Q: What surface does this minibinder cover on its target, a DinB family protein from an Anaerolineae bacterium?

Target sequence: MADDKKAQLKSKLTEARNQLKELFNALSEEQLTTPVITDGNEWTPINVVSHLAENERGMSIHIYKIRNGRETVPAGYDVNDWNAGVKDRMGAPSRAELLAMLDETRAKTLEGLESIEPHEWALTGRHPVEGIITIEQYFDVIISHDLDHTADIKKGLGMA

Starting binder: MALSDAFFSWDKPSSFFEGLRAAFRAAGRSDEELFAALERLRTPEGRRRLARGPPEALPDGLEDYVYLALDEILEGLAEWRAEQ

In silico complex, binder last:
Amino acid sequence: MADDKKAQLKSKLTEARNQLKELFNALSEEQLTTPVITDGNEWTPINVVSHLAENERGMSIHIYKIRNGRETVPAGYDVNDWNAGVKDRMGAPSRAELLAMLDETRAKTLEGLESIEPHEWALTGRHPVEGIITIEQYFDVIISHDLDHTADIKKGLGMA
Amino acid sequence: MALSDAFFSWDKPSSFFEGLRAAFRAAGRSDEELFAALERLRTPEGRRRLARGPPEALPDGLEDYVYLALDEILEGLAEWRAEQ
Repeated sequence: MADDKKAQLKSKLTEARNQLKELFNALSEEQLTTPVITDGNEWTPINVVSHLAENERGMSIHIYKIRNGRETVPAGYDVNDWNAGVKDRMGAPSRAELLAMLDETRAKTLEGLESIEPHEWALTGRHPVEGIITIEQYFDVIISHDLDHTADIKKGLGMA
Repeated sequence: MALSDAFFSWDKPSSFFEGLRAAFRAAGRSDEELFAALERLRTPEGRRRLARGPPEALPDGLEDYVYLALDEILEGLAEWRAEQ
């Protein structure tokens, strides 16, 4: 029963990441630097994917803190302030560098997923956007975050 | 800019402090440099600088780690010092 949940989440995580990577790898150099609107930010696809990779690592840190009884972020934490700094923290990585980062961060997420014990699924933490959610919901948000920003890039670039 | 495998593992490091210390050592940086960097980051101003861009005191790619885990890092430092 717990193995079915892990298998379902692993499948969704893999599919969502594959869709993002297929899109990102297919963009022209001109498209990679064309601004799109993402969560109220005017980011290029380079910035969007930089944000996705950095955020995924952050969510793994959240899950690690939850399982150890630690607070993730304080009440009143301003994620918009953090997101405004993404360009300065990530710089201008190449397509190849970002694809490698996406693989690395997803691999860590999958390791974390496999390590979850039955009693941990319902443990909660403060997600900076979603509020108080469970570890299971953290994985759901990681999946939807990939899908939502894949859609944002497509919409901003006028793609089907 | 690849993320360091020593940076985070579900089984290791044993604490966020030890992970940061290992990263400083791998970058050729001393414990004294680490302690000085942490002292600057205790303040709200130091924390806000992490969000907007790295202070020059950290090895590359650790801003989010330190930003999210600063309290745990400082607790780990205190525990480590008590055992020296």

A: A mostly helical face, where the target's Ile61, Tyr64, Tyr77 and Trp82 lie among charged residues such as Glu54, Arg57, Lys65, Arg70 and Lys108. The binder meets it mainly through its opening loop and fourth helix. Every structure and binding effect here is a computer prediction, not a measurement.

Q: Is the binder's P13Y/Y67F/L68M/E72M predicted to help or hinder binding?

A: To hinder it. The swaps remove the binder's Glu72 salt bridges to target Lys65 and Arg70, and alter Tyr67 and Leu68, which cover hydrophobic target surface. No reliable pose emerges, so the cause is unclear.

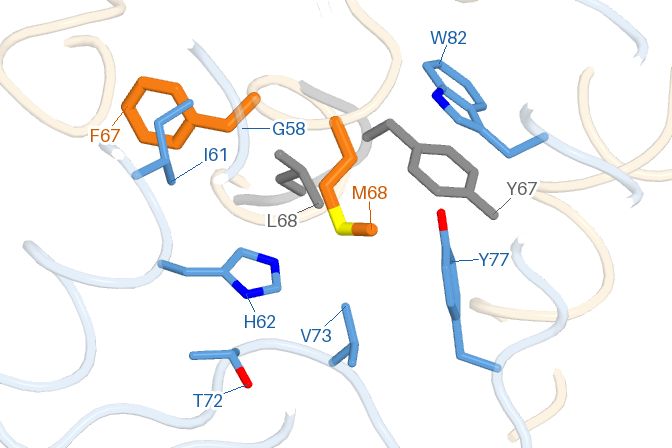
L68M and Y67F near target Ile61, Tyr77 and Trp82, with old side chains gray, new ones orange and target residues blue. Only one of the repeated predictions is pictured each time, with dashes for its possible hydrogen bonds; the text follows the consensus of the predictions, so the two can differ.

Q: Is predicted binding lower or higher after M1L/R52V/D64F/E75D?

A: Lower, with an uncertain pose. The binder's Arg52, Asp64 and Glu75 originally pair with target Asp81, Arg57 and Arg70. Removing two charges and shortening the third may weaken that pairing.

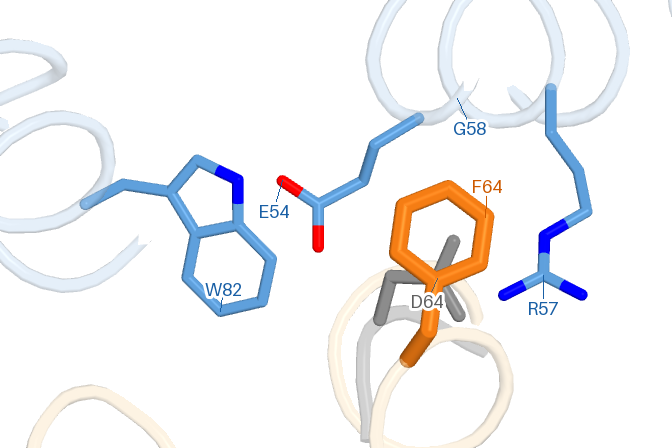
D64F laid onto the earlier pose, near target Glu54, Arg57 and Trp82.

Q: True or false: F8D/Y67L/E72D/E75N changes predicted binding very little.

A: False; it deteriorates sharply, and the binder cannot be placed reliably. Its Phe8 originally rests against target Ser60 and Tyr64, where a charge could be costly, but three other contacting residues also change.

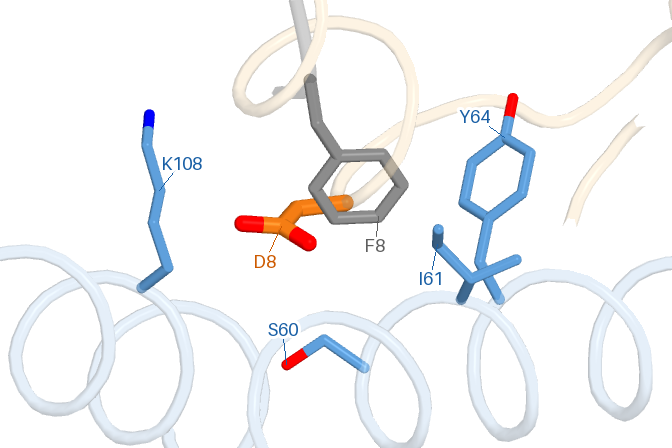
F8D laid onto the earlier pose, near target Ser60, Tyr64 and Lys108.

Q: Does A51R/D64A enhance binding in the model?

A: Yes, greatly, and it becomes the current lead. The binder's Arg51 keeps alanine's contacts with target Trp82 and Arg89 and adds a salt bridge to Asp81. Binder Ala64 gives up a bridge to target Arg57, but no longer holds a negative charge beside Glu54. Either the new pairing or the relieved repulsion could explain the gain.

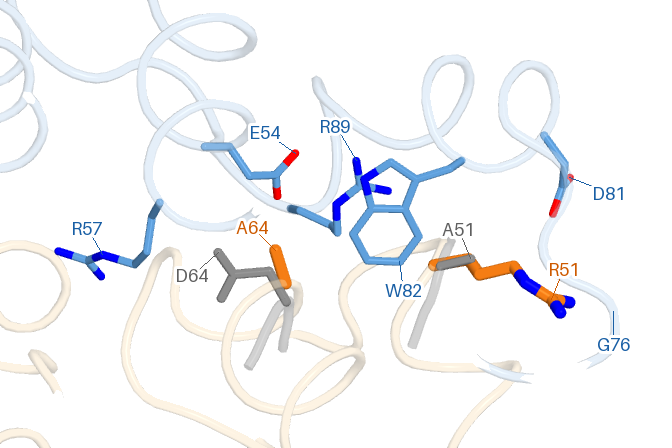
A51R and D64A among target Glu54, Arg57, Asp81 and Trp82.

Q: Assess whether adding A2R/F7D/E63A/L68F damages predicted binding.

A: It doesn't; binding is expected to improve, making this the current lead. The binder's Phe68 reaches target Val73, Tyr77 and Trp82 while keeping Ile61, plausibly filling that hydrophobic patch better than leucine. Binder Asp7 pairs with target Lys108, Arg2 forms a backbone hydrogen bond with target Glu97, and Leu3 settles against target Met90 and Pro93. The credit cannot be divided.

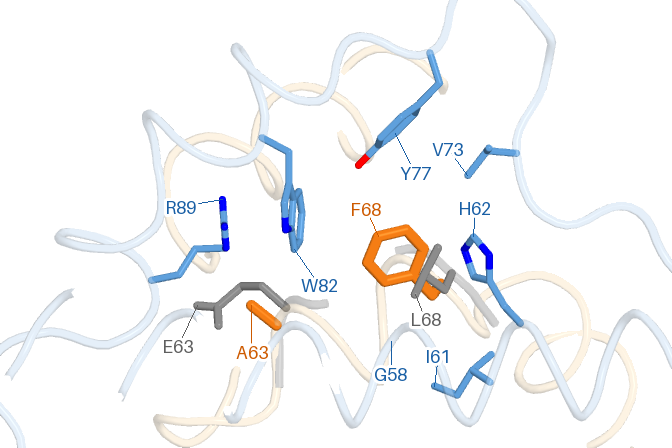
L68F and E63A with target Ile61, Tyr77, Trp82 and Arg89.

Q: What is the predicted verdict on F16G/Y67F: help, hindrance or neither?

A: A large hindrance. Glycine erases the binder's Phe16 contact with target Ile61 and Tyr64, and may loosen its own helix. Binder Phe67 still meets target Tyr77 and Trp82, so F16G is the likelier cause. Binder Leu3 also leaves target Met90 and Pro93.

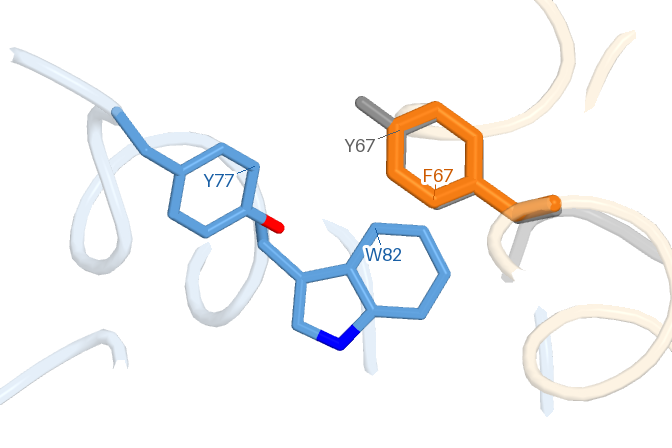
Y67F beside target Tyr77 and Trp82.

Q: Does D5L/L50Y leave computed binding lower or higher?

A: Much lower. The binder's Leu5 ends a charge clash with target Glu104 but forfeits the Asp5 salt bridge to Arg57, which may matter more. Binder Trp10 loses its hydrogen bond to target Glu111, while position 50 remains marginal to the interface.

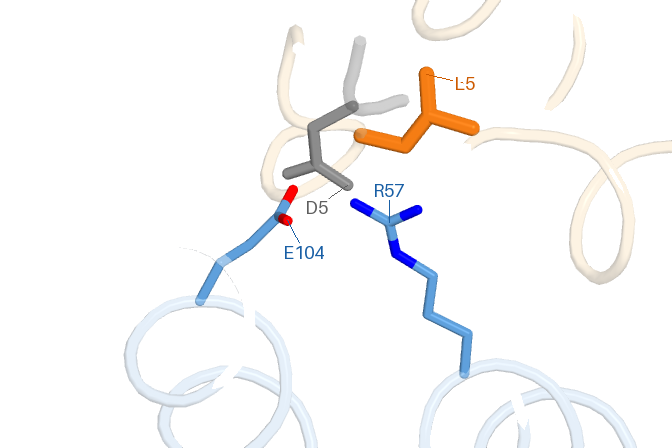
D5L near target Arg57 and Glu104.

Q: True or false: D11M/L50Y/R51I/G53V hardly moves predicted binding.

A: False; it falls steeply. The binder's Ile51 still touches target Trp82 but cannot form a salt bridge with Asp81, and binder Leu3 slips from target Met90 and Pro93. The other swapped sites only graze the target, though they might affect the binder's shape.

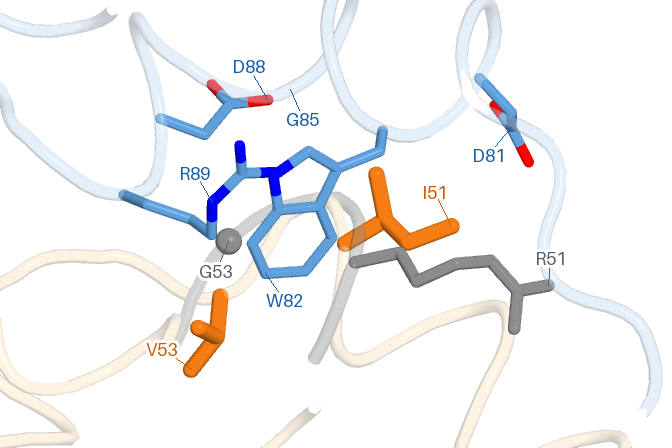
R51I and G53V near target Asp81, Trp82, Asp88 and Arg89.

Q: Is Y65W/E75H expected to enhance binding?

A: No, to reduce it greatly. The binder's Trp65 retains target Arg57 but loses Ile61, and binder His75 gives up the salt bridge to target Arg70, as suits a mostly uncharged side chain. The binder's first residues also shift from target Met90 and Pro93 toward Glu104.

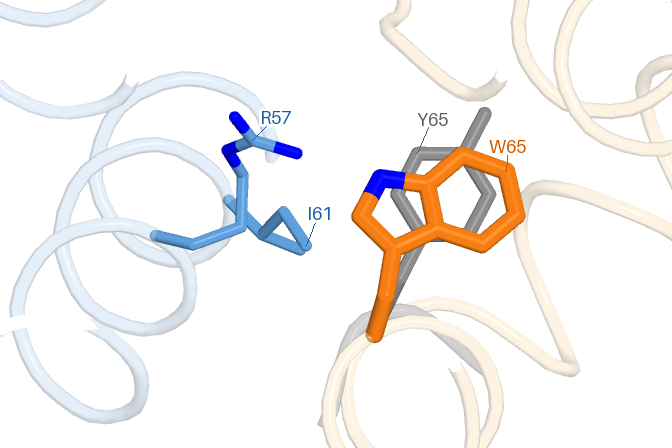
Y65W beside target Arg57 and Ile61.

Q: Does L3V/P13Y/Y65M/E72K damage modelled binding?

A: It does, severely, leaving no dependable pose. The binder's Lys72 would put a positive charge where glutamate pairs with target Lys65 and Arg70. Binder Val3 may also be too short for the target pocket around Met90, Pro93 and Met101.

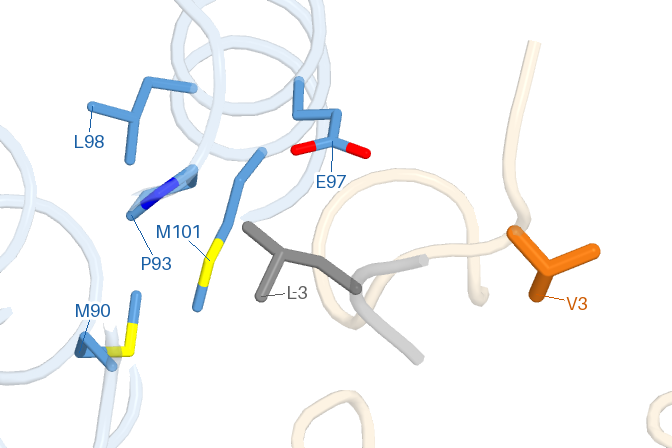
L3V laid onto the earlier pose, near target Met90, Pro93 and Met101.

Q: Is D11S/A63L/A64P/E72D a predicted help or hindrance?

A: A major hindrance. The binder's Asp72 keeps both salt bridges, but Leu63 loses target Arg89, and Pro64 loses target Glu54 and Trp82. Binder Leu3 also leaves target Pro93. This suggests a shifted fit without identifying the responsible swap.

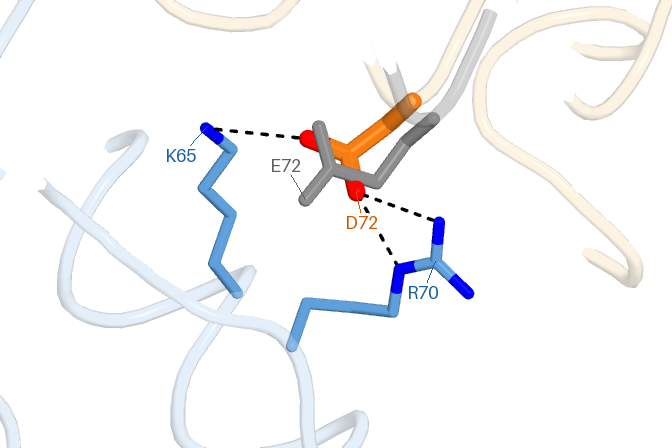
E72D with target Lys65 and Arg70, the old binder laid onto the new pose.

Q: After A6Q/D11W/R52Y/E75D, is predicted binding lower or higher?

A: Far lower. The binder's Tyr52 trades a salt bridge with target Asp81 for a hydrogen bond, and Asp75 still pairs with target Arg70. Binder Trp11 gains target Arg67 and Ser115, but Leu3 loses target Met90 and Pro93, so the new contact may displace the loop.

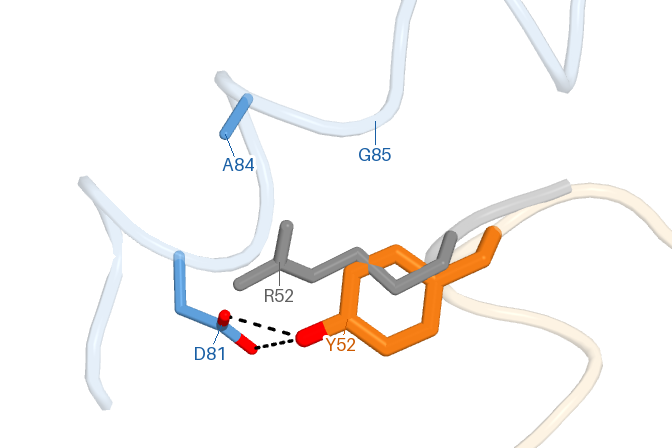
R52Y near target Asp81, Ala84 and Gly85.

Q: True or false: A37F/P55D/Y65F/W80Y makes little difference to computed binding.

A: False; it improves, and this design becomes the current lead. The binder's Phe65 stays against target Arg57 while losing Ile61, and binder Pro54 gains target Asp88. The other three swaps make no lasting target contact, so the contacts leave the gain largely unexplained.

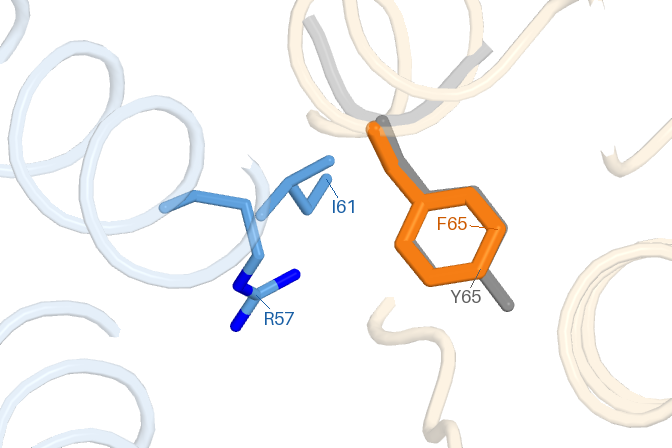
Y65F near target Arg57 and Ile61.

Q: Does R2A/A64S enhance predicted binding?

A: No, it is essentially unaltered, and the current lead stays. Binder position 2 loses its hydrogen bond to target Glu97, while Ser64 gains one to the target's Glu54 backbone and touches Trp82. Either both effects are minor or they cancel.

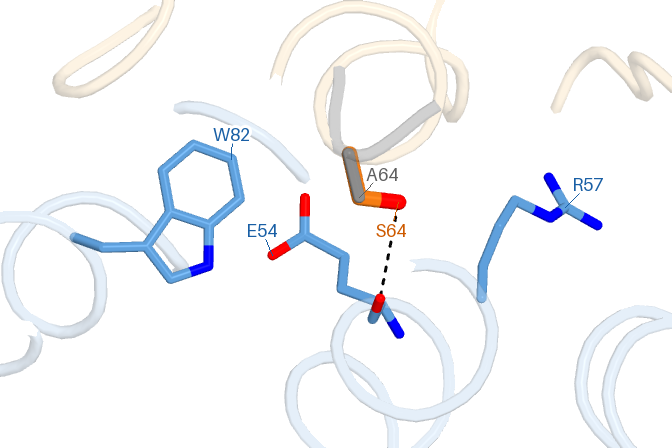
A64S near target Glu54, Arg57 and Trp82.

Q: Assess whether L3M/D7S/R52K/Y67D damages binding in the model.

A: It doesn't; predicted binding is stable, and the current lead remains. The binder's Met3 preserves hydrophobic contact with target Met90 and Pro93, and Ser7 hydrogen-bonds to target Lys108. Binder Asp67 keeps target Trp82 but loses Tyr77. Both salt bridges to target Asp81 disappear, suggesting that they are dispensable here.

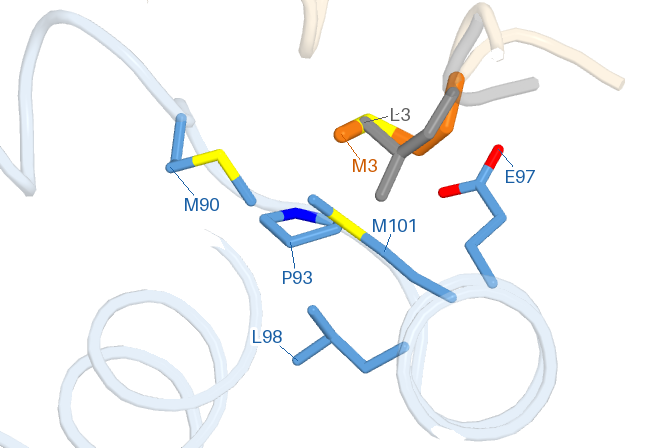
L3M near target Met90, Pro93, Glu97 and Met101.

Q: What is the prediction for R2K/F8I: help, hindrance or neither?

A: A large hindrance. The binder's Ile8 keeps a backbone hydrogen bond to target Lys108 but loses the ring's packing against Ser60, Ile61 and Lys108. Binder Asp7 and Trp10 lose contacts with that lysine too. Binder Lys2 loses the bond to target Glu97, but alanine was tolerated there, which points to F8I.

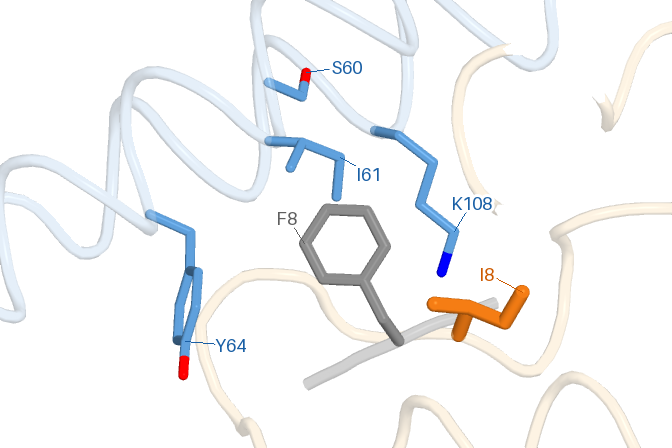
F8I near target Ser60, Ile61, Tyr64 and Lys108.

Q: Is expected binding lower or higher with A64P/F65Y?

A: Neither; it is about the same, so the current lead holds. The binder's Pro64 keeps target Glu54 and adds Arg57, while Tyr65 only brushes that arginine. Proline is apparently tolerable here, so it may not explain the earlier loss involving A64P.

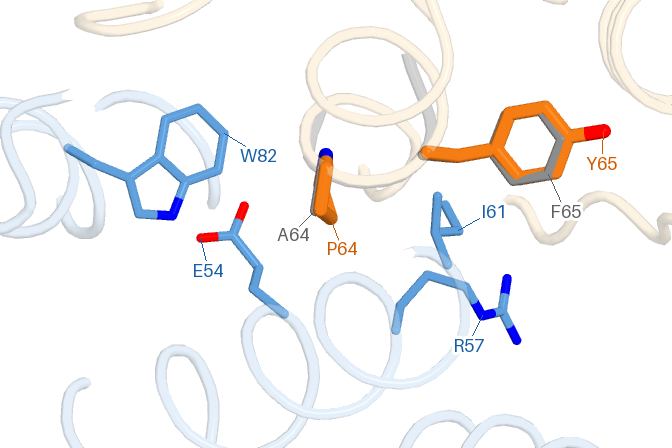
A64P and F65Y near target Glu54, Arg57 and Ile61.

Q: True or false: S9W/F16W/F65E/E72W leaves predicted binding nearly unchanged.

A: False; it deteriorates. The binder's Trp9 gains target Arg57, Ser60 and Lys108, and Glu65 pairs with target Arg57. However, binder Trp72 trades two salt bridges for packing, Trp16 loses target Tyr64, and Phe8 leaves target Ser60 and Ile61. The added bulk may crowd out better contacts.

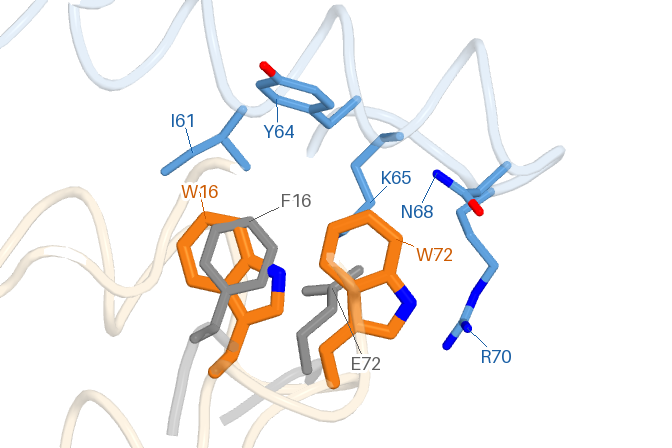
E72W and F16W near target Ile61, Tyr64, Lys65 and Arg70.

Q: Which design comes out best overall?

A: The one combining A51R/D64A, A2R/F7D/E63A/L68F and A37F/P55D/Y65F/W80Y. It is predicted to bind far better than the starting design, with a confidently modelled interface.

Its sequence: MRLSDADFSWDKPSSFFEGLRAAFRAAGRSDEELFAFLERLRTPEGRRRLRRGPDEALPDGLAAFVYFALDEILEGLAEYRAEQ

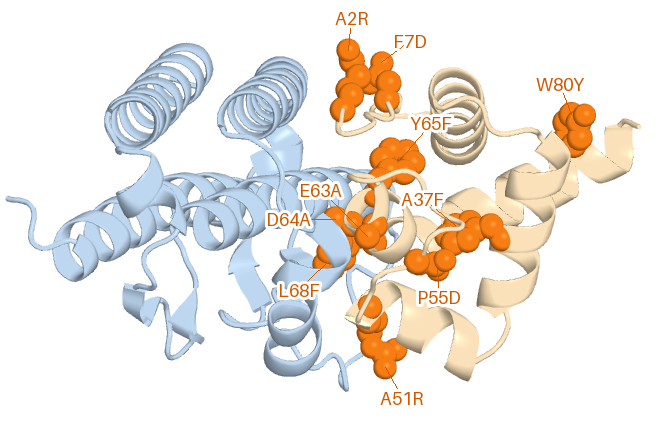
The whole final complex, target pale blue and binder pale orange, with side chains that differ from the start as orange spheres.

Q: What does this target want from a binder?

A: The predictions favor aromatic rings along the target's Ser60, Ile61 and Tyr64, supplied by binder Phe8, Trp10 and Phe16, with binder Phe68 reaching target Tyr77 and Trp82. They also favor leucine or methionine at binder position 3, against target Met90 and Pro93, a contact lost in many weaker designs.

Around these, they favor acidic binder residues facing target bases: Asp5 at Arg57, Glu72 at Lys65 and Arg70, and Glu75 at Arg70. Binder position 64, beside target Glu54, suits a small uncharged side chain. Binder Arg51 arrives with the largest gain, though its salt bridge to target Asp81 appears optional.

They disfavor removing the rings at binder positions 8 and 16, losing those acids, and adding bulk that shifts the opening loop. Because the swaps always come in groups, each single-position preference remains an inference.